# Mutating a minibinder against a Rap1a immunity protein domain

Our target was a Rap1a immunity protein domain-containing protein from Alphaproteobacteria.

Target sequence: MRKAFYLLSITIVMCLNFEKANSDQWYKGGSAPFTVRDYAVACSKKSGIWINFCLAYIQGVRDYARDLNDAGYTQLFLTGRGQLFCLPKNIPLAELRNVFLLWANENPKSWNLVGASGIASAFAETWPCKLGK

Starting binder, 92 residues: SNSIAEKLSKLPPEKQLEFGDAAQQFMKKVLALLAEVDDDDEDEELEELQMEAMEAIVQMVASDDPKEKQKYERRVEKLFKKIEEIIERKKS

Every structure and binding effect here was predicted by a model, and none should be taken as an experimental finding.

## D21G+M27K+E42D

In this model, D21G+M27K+E42D appeared to leave the binder no better or worse at binding. On the binder's second helix, M27 had rested against the target's F34, W50 and F53. Lysine lost F53 but kept the others, presumably through the hydrocarbon part of its side chain. Positions 21 and 42 only grazed the target, before and after. The starting design remained the parent, the best so far and the base for the next mutations.

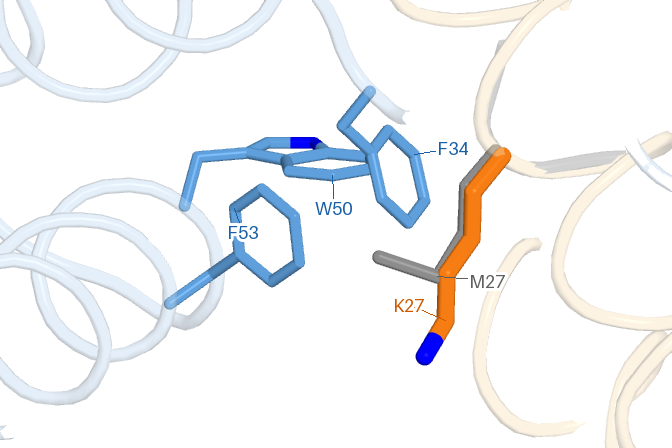
M27K beside target F34, W50 and F53, with the old side chain gray, the new one orange and target residues blue. Throughout, dashed lines are the polar contacts of just the one model drawn; the description keeps to bonds found in a majority of the models.

## Q24I+K28G+D39V

This variant's predicted grip was far looser than the parent's, and the model could not place it reliably. Binder Q24 had hydrogen-bonded to target S31 and the A32 backbone. One helical turn along, K28 had bonded to the target's P33 backbone and formed a salt bridge with D38. Neither isoleucine nor glycine can supply such side-chain bonds, a plausible reason for the loss. D39, in a binder loop, had hardly touched the target.

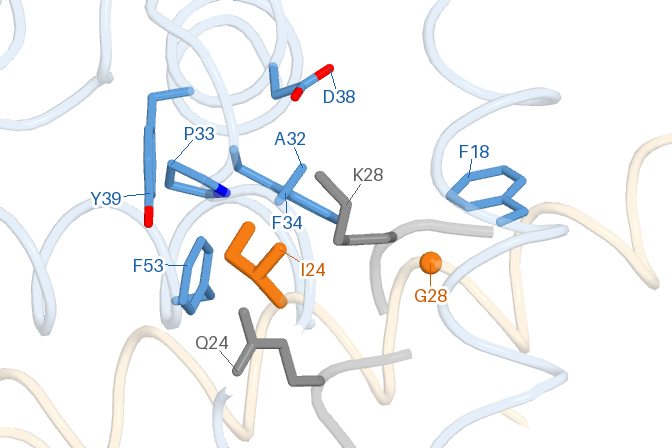
Q24I and K28G with nearby target residues, including A32, P33, F34 and D38.

## K28M+E73T

With K28M+E73T in place, predicted binding fell steeply, and no trustworthy complex emerged. Methionine is nearly as long as lysine but has no charge to offer target D38. That made position 28 a suspect again, although E73, on the binder's fourth helix against target Y27, had also changed.

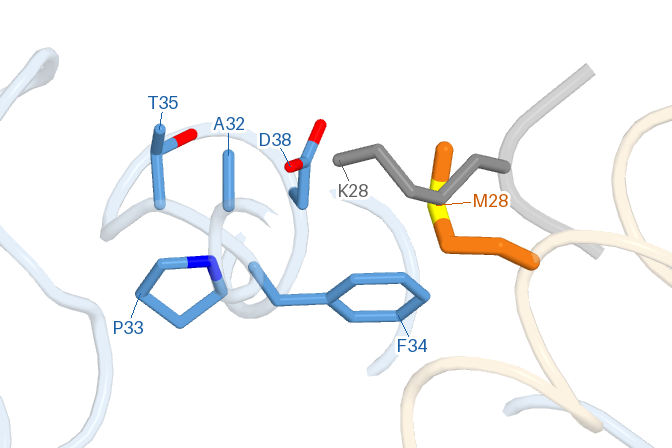
K28M near target P33, F34 and D38.

## M27S+Q50F+M60G

According to the structural model, these mutations left binding essentially unaffected, so we kept the parent. S27 still touched target F34 and W50. On the binder's third helix, F50 lost glutamine's hydrogen bond to target W50 but still packed against it and I49, while G60 all but let go of Y27. New contacts from binder F26 and K29 to target W26 may have compensated.

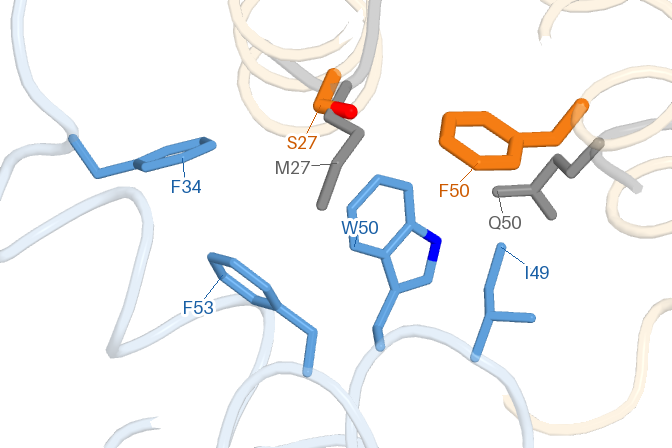
M27S and Q50F with target F34, I49, W50 and F53.

## E18T+Q50N

The model classed E18T+Q50N as affinity-reducing and left its placement uncertain. Binder E18 had only brushed target Y27, so consider position 50. Asparagine is a carbon shorter than glutamine, and perhaps could reach neither the hydrogen bond to target W50 nor the packing that phenylalanine had preserved.

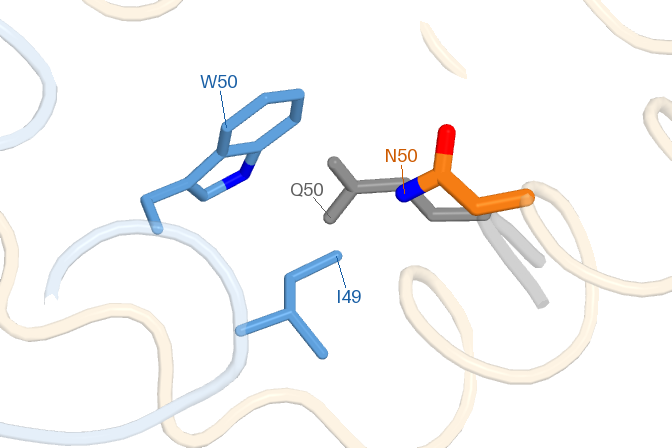
Q50N beside target I49 and W50.

## M27A+Q50G

Once these mutations were made, the binder was predicted to bind more loosely, with no dependable arrangement on the target. Both original side chains had touched target W50. Since a small serine had been tolerated at 27, the likelier problem was removing the side chain at 50, or trimming both together.

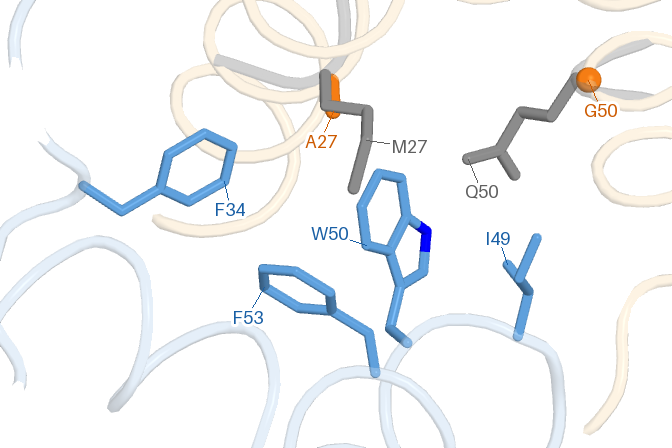
M27A and Q50G with target F34, I49, W50 and F53.

## Q24G+M27F

In the model, Q24G+M27F appeared to make a worse binder, whose position was unresolved. Glycine removed Q24's hydrogen bonds and its packing on target F34, and it tends to destabilize helices. A rigid ring at 27 might also have crowded the target's aromatic residues. We could not separate these possibilities.

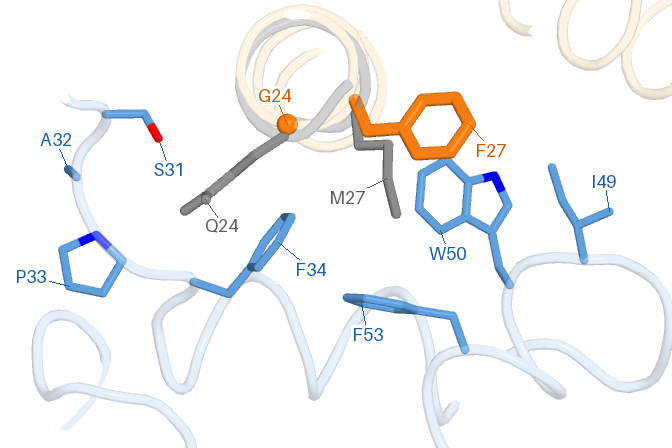
Q24G and M27F, laid onto the parent's pose, near target S31, A32, F34, W50 and F53.

## Q24R+F26E+K28L

Here the computed grip was much looser than before, and the model settled on no convincing complex. Leucine could not replace K28's salt bridge to target D38, and arginine may have been too long for Q24's place beside target S31 and A32. F26E also put a charge where the binder had lightly touched target W26.

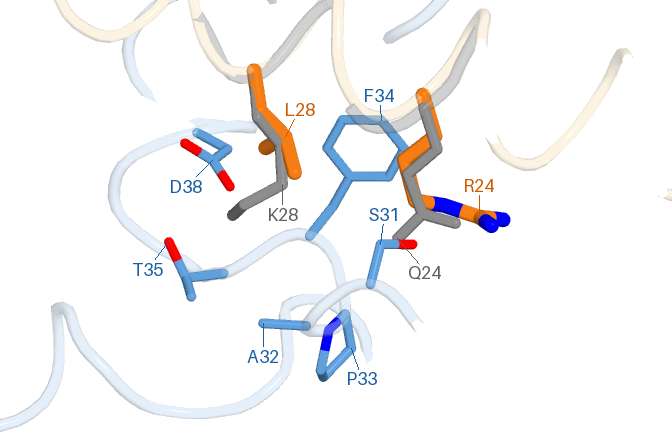
Q24R and K28L, laid onto the parent's pose, near target S31, A32, P33, F34 and D38.

## A22E+E73R

With A22E+E73R in place, predicted binding stayed about level, and the parent stood. Binder A22 had grazed target W26 and Y27, and E73 had packed on Y27. The binder now shifted, and neither new residue made steady contact. Hydrogen bonds to target S31 and G29 disappeared, while binder E47 reached target I49. Apparently the glutamate at 73 was dispensable.

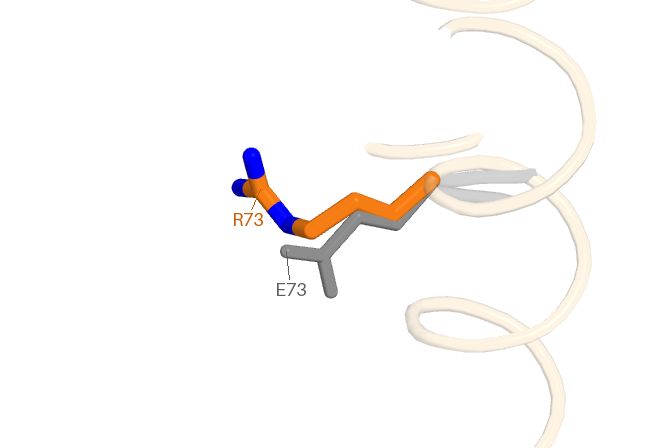
E73R, with the old binder laid onto the new pose and no target residue close enough to draw.

## L34M+E77H

The structural model had L34M+E77H decreasing binding, without a clear placement. Binder L34 had packed on target W50, and E77 had just skimmed W26. A more flexible methionine may have fitted W50 less well, but the contacts did not really explain this result.

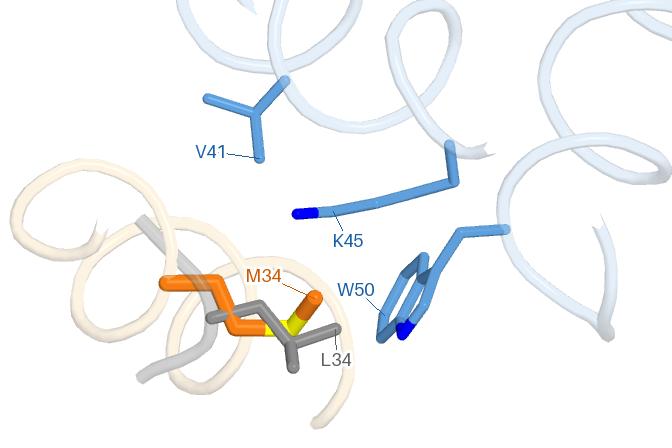
L34M near target V41, K45 and W50.

## E18K+Q24M+L31F

This mutant was predicted to be strongly affinity-reducing, and its docking was unreliable. Binder L31 had nestled among target F34, D38, V41, A42 and W50, where phenylalanine may have been too bulky. Meanwhile, methionine gave up Q24's hydrogen bonding, and E18K reversed a charge at the edge of the interface.

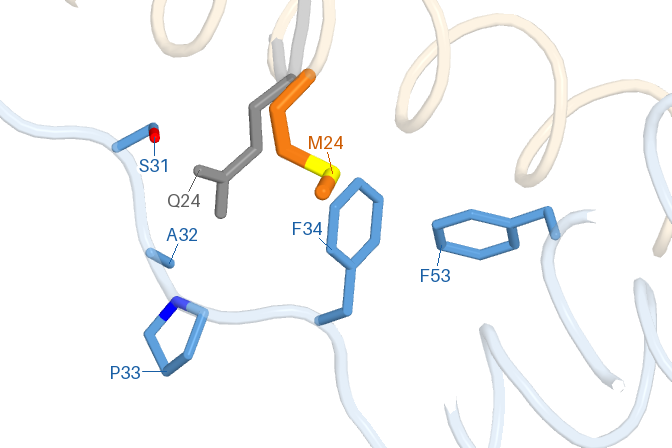
Q24M, laid onto the parent's pose, near target S31, A32, P33 and F34.

## L31I+L34I

With both leucines turned to isoleucine, the binder was expected to bind much as before, and the parent was retained. I31 lost target A42 but kept its other neighbors, while I34 held W50 and added V41. Binder D41 traded its backbone hydrogen bond to target K46 for a salt bridge. This patch seemed to accept a new shape when size and hydrophobicity were preserved.

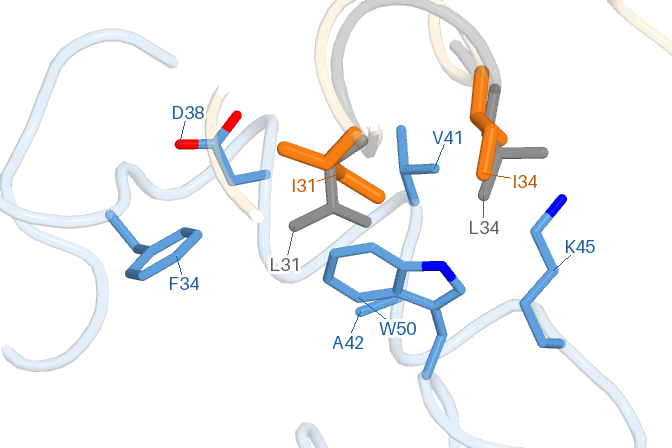
L31I and L34I with target F34, D38, V41, A42, K45 and W50.

## Q25L+E73A

In this model, Q25L+E73A appeared to leave the binder far better at binding, and it became the parent. The binder's Q25 had lain against target Y27 and S31 and hydrogen-bonded to the G29 backbone. Leucine instead packed on the target's own Q25, W26 and G29. At binder position 73, alanine touched target S23 rather than Y27.

Nearby, binder F26 and K29 settled against target W26, and D21 formed a backbone-to-backbone hydrogen bond with target G30, although Q24 lost its bond to S31. Hydrophobic packing around W26 plausibly helped, but neither mutation was tested alone.

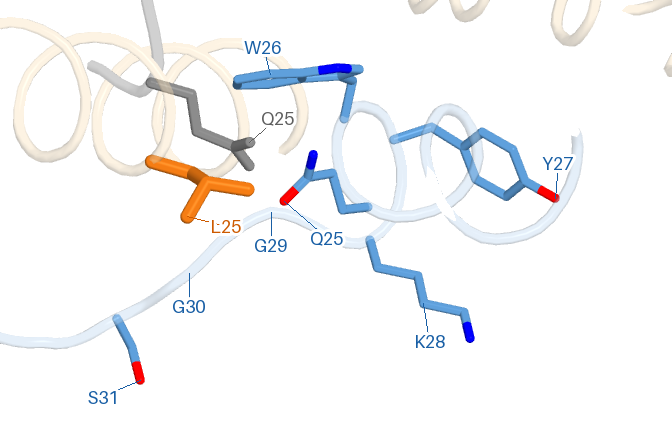
Q25L beside the target stretch from Q25 to S31, including W26 and G29.

## L25N+F26M+Q50V

This variant's modelled grip was looser than the new parent's. Notice that N25 gained hydrogen bonds to the target backbone at W26, K28 and G29, so added bonds were no guarantee of improvement. Binder D21 and Q24 lost their bonds to target G30 and A32. M26 still packed on target W26, but V50 kept only I49 and lost the bond to W50. Any of these changes could have contributed.

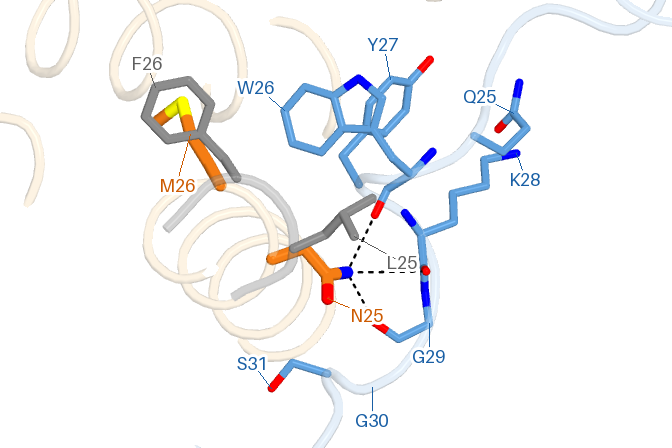
L25N and F26M near target W26, Y27, K28 and G29.

## A22L+F26V+A73T

With these mutations in place, computed binding fell. Binder L22 and T73 both packed on target Y27, and V26 still touched W26. However, L25 moved away from target Q25 and G29 toward Y27, and D21's backbone bond to G30 vanished. The larger side chains at 22 and 73, or the smaller one at 26, may have disturbed the parent's fit.

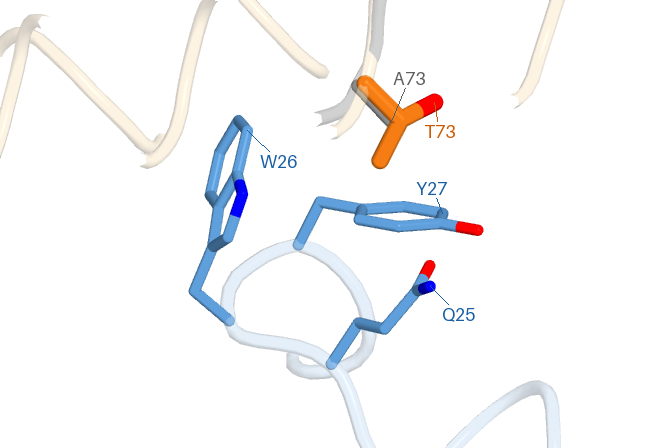
A73T, with the old binder laid onto the new pose, near target Q25, W26 and Y27.

## L17K+Q70E+K78R

According to the structural model, L17K+Q70E+K78R increased binding, and all were carried forward. On the binder's fourth helix, Q70 had only skimmed target K20 and D24. E70 made a hydrogen bond through its backbone to target Y27, and binder A73 now packed on that tyrosine too. Position 17 still had no steady contact, and R78 merely brushed target E19. A better seat for Y27 was a possible explanation, though a backbone bond did not tell us why glutamate should help.

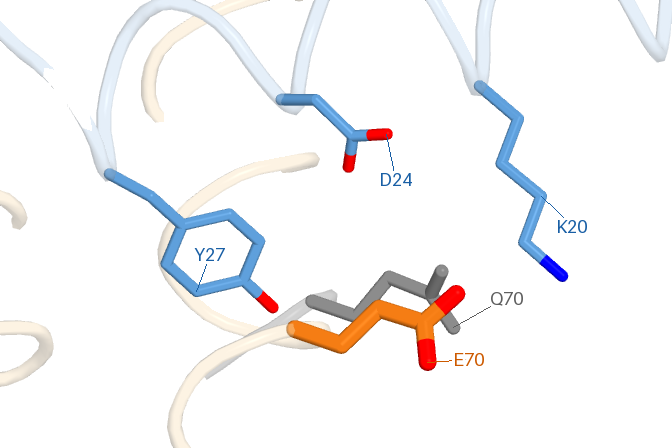
Q70E with target K20, D24 and Y27.

## What this target wants from a binder

That last design was the best overall. It carried L17K+Q25L+Q70E+E73A+K78R and was predicted to bind far better than the start, with a confidently modelled interface.

Final binder: SNSIAEKLSKLPPEKQKEFGDAAQLFMKKVLALLAEVDDDDEDEELEELQMEAMEAIVQMVASDDPKEKEKYARRVERLFKKIEEIIERKKS

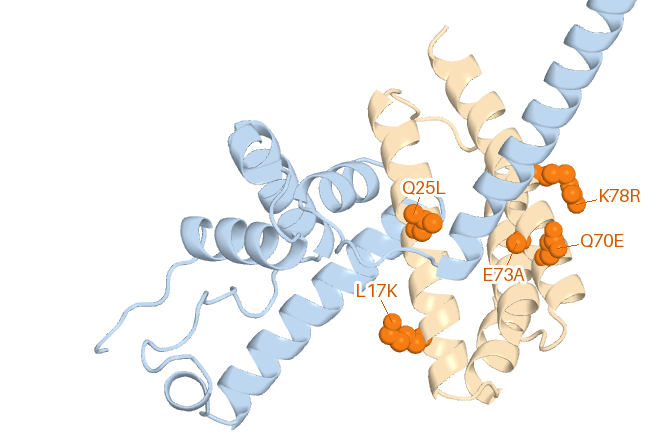
The final complex, with the target pale blue, the binder pale orange and side chains that differ from the start as orange spheres.

Because mutations always came in groups, the lessons for single positions are inferences. First, the predictions favored keeping glutamine at binder position 24, bonded to the target's A32 backbone, and lysine at 28, paired with target D38. Every design that replaced either fared worse.

Second, they favored leucine or isoleucine at binder positions 31 and 34, against the hydrophobic patch around target W50. Position 27 was more forgiving, and position 50 accepted glutamine or phenylalanine.

Third, they favored covering target W26 and Y27. In the best design, binder L25, F26, K29, M60, V76 and F80 surrounded the tryptophan, while a small A73 and the E70 backbone met the tyrosine.

The predictions argued against losing the charge at 28, putting a ring at 31, shortening the side chain at 50, or giving up leucine's packing at 25 for extra hydrogen bonds.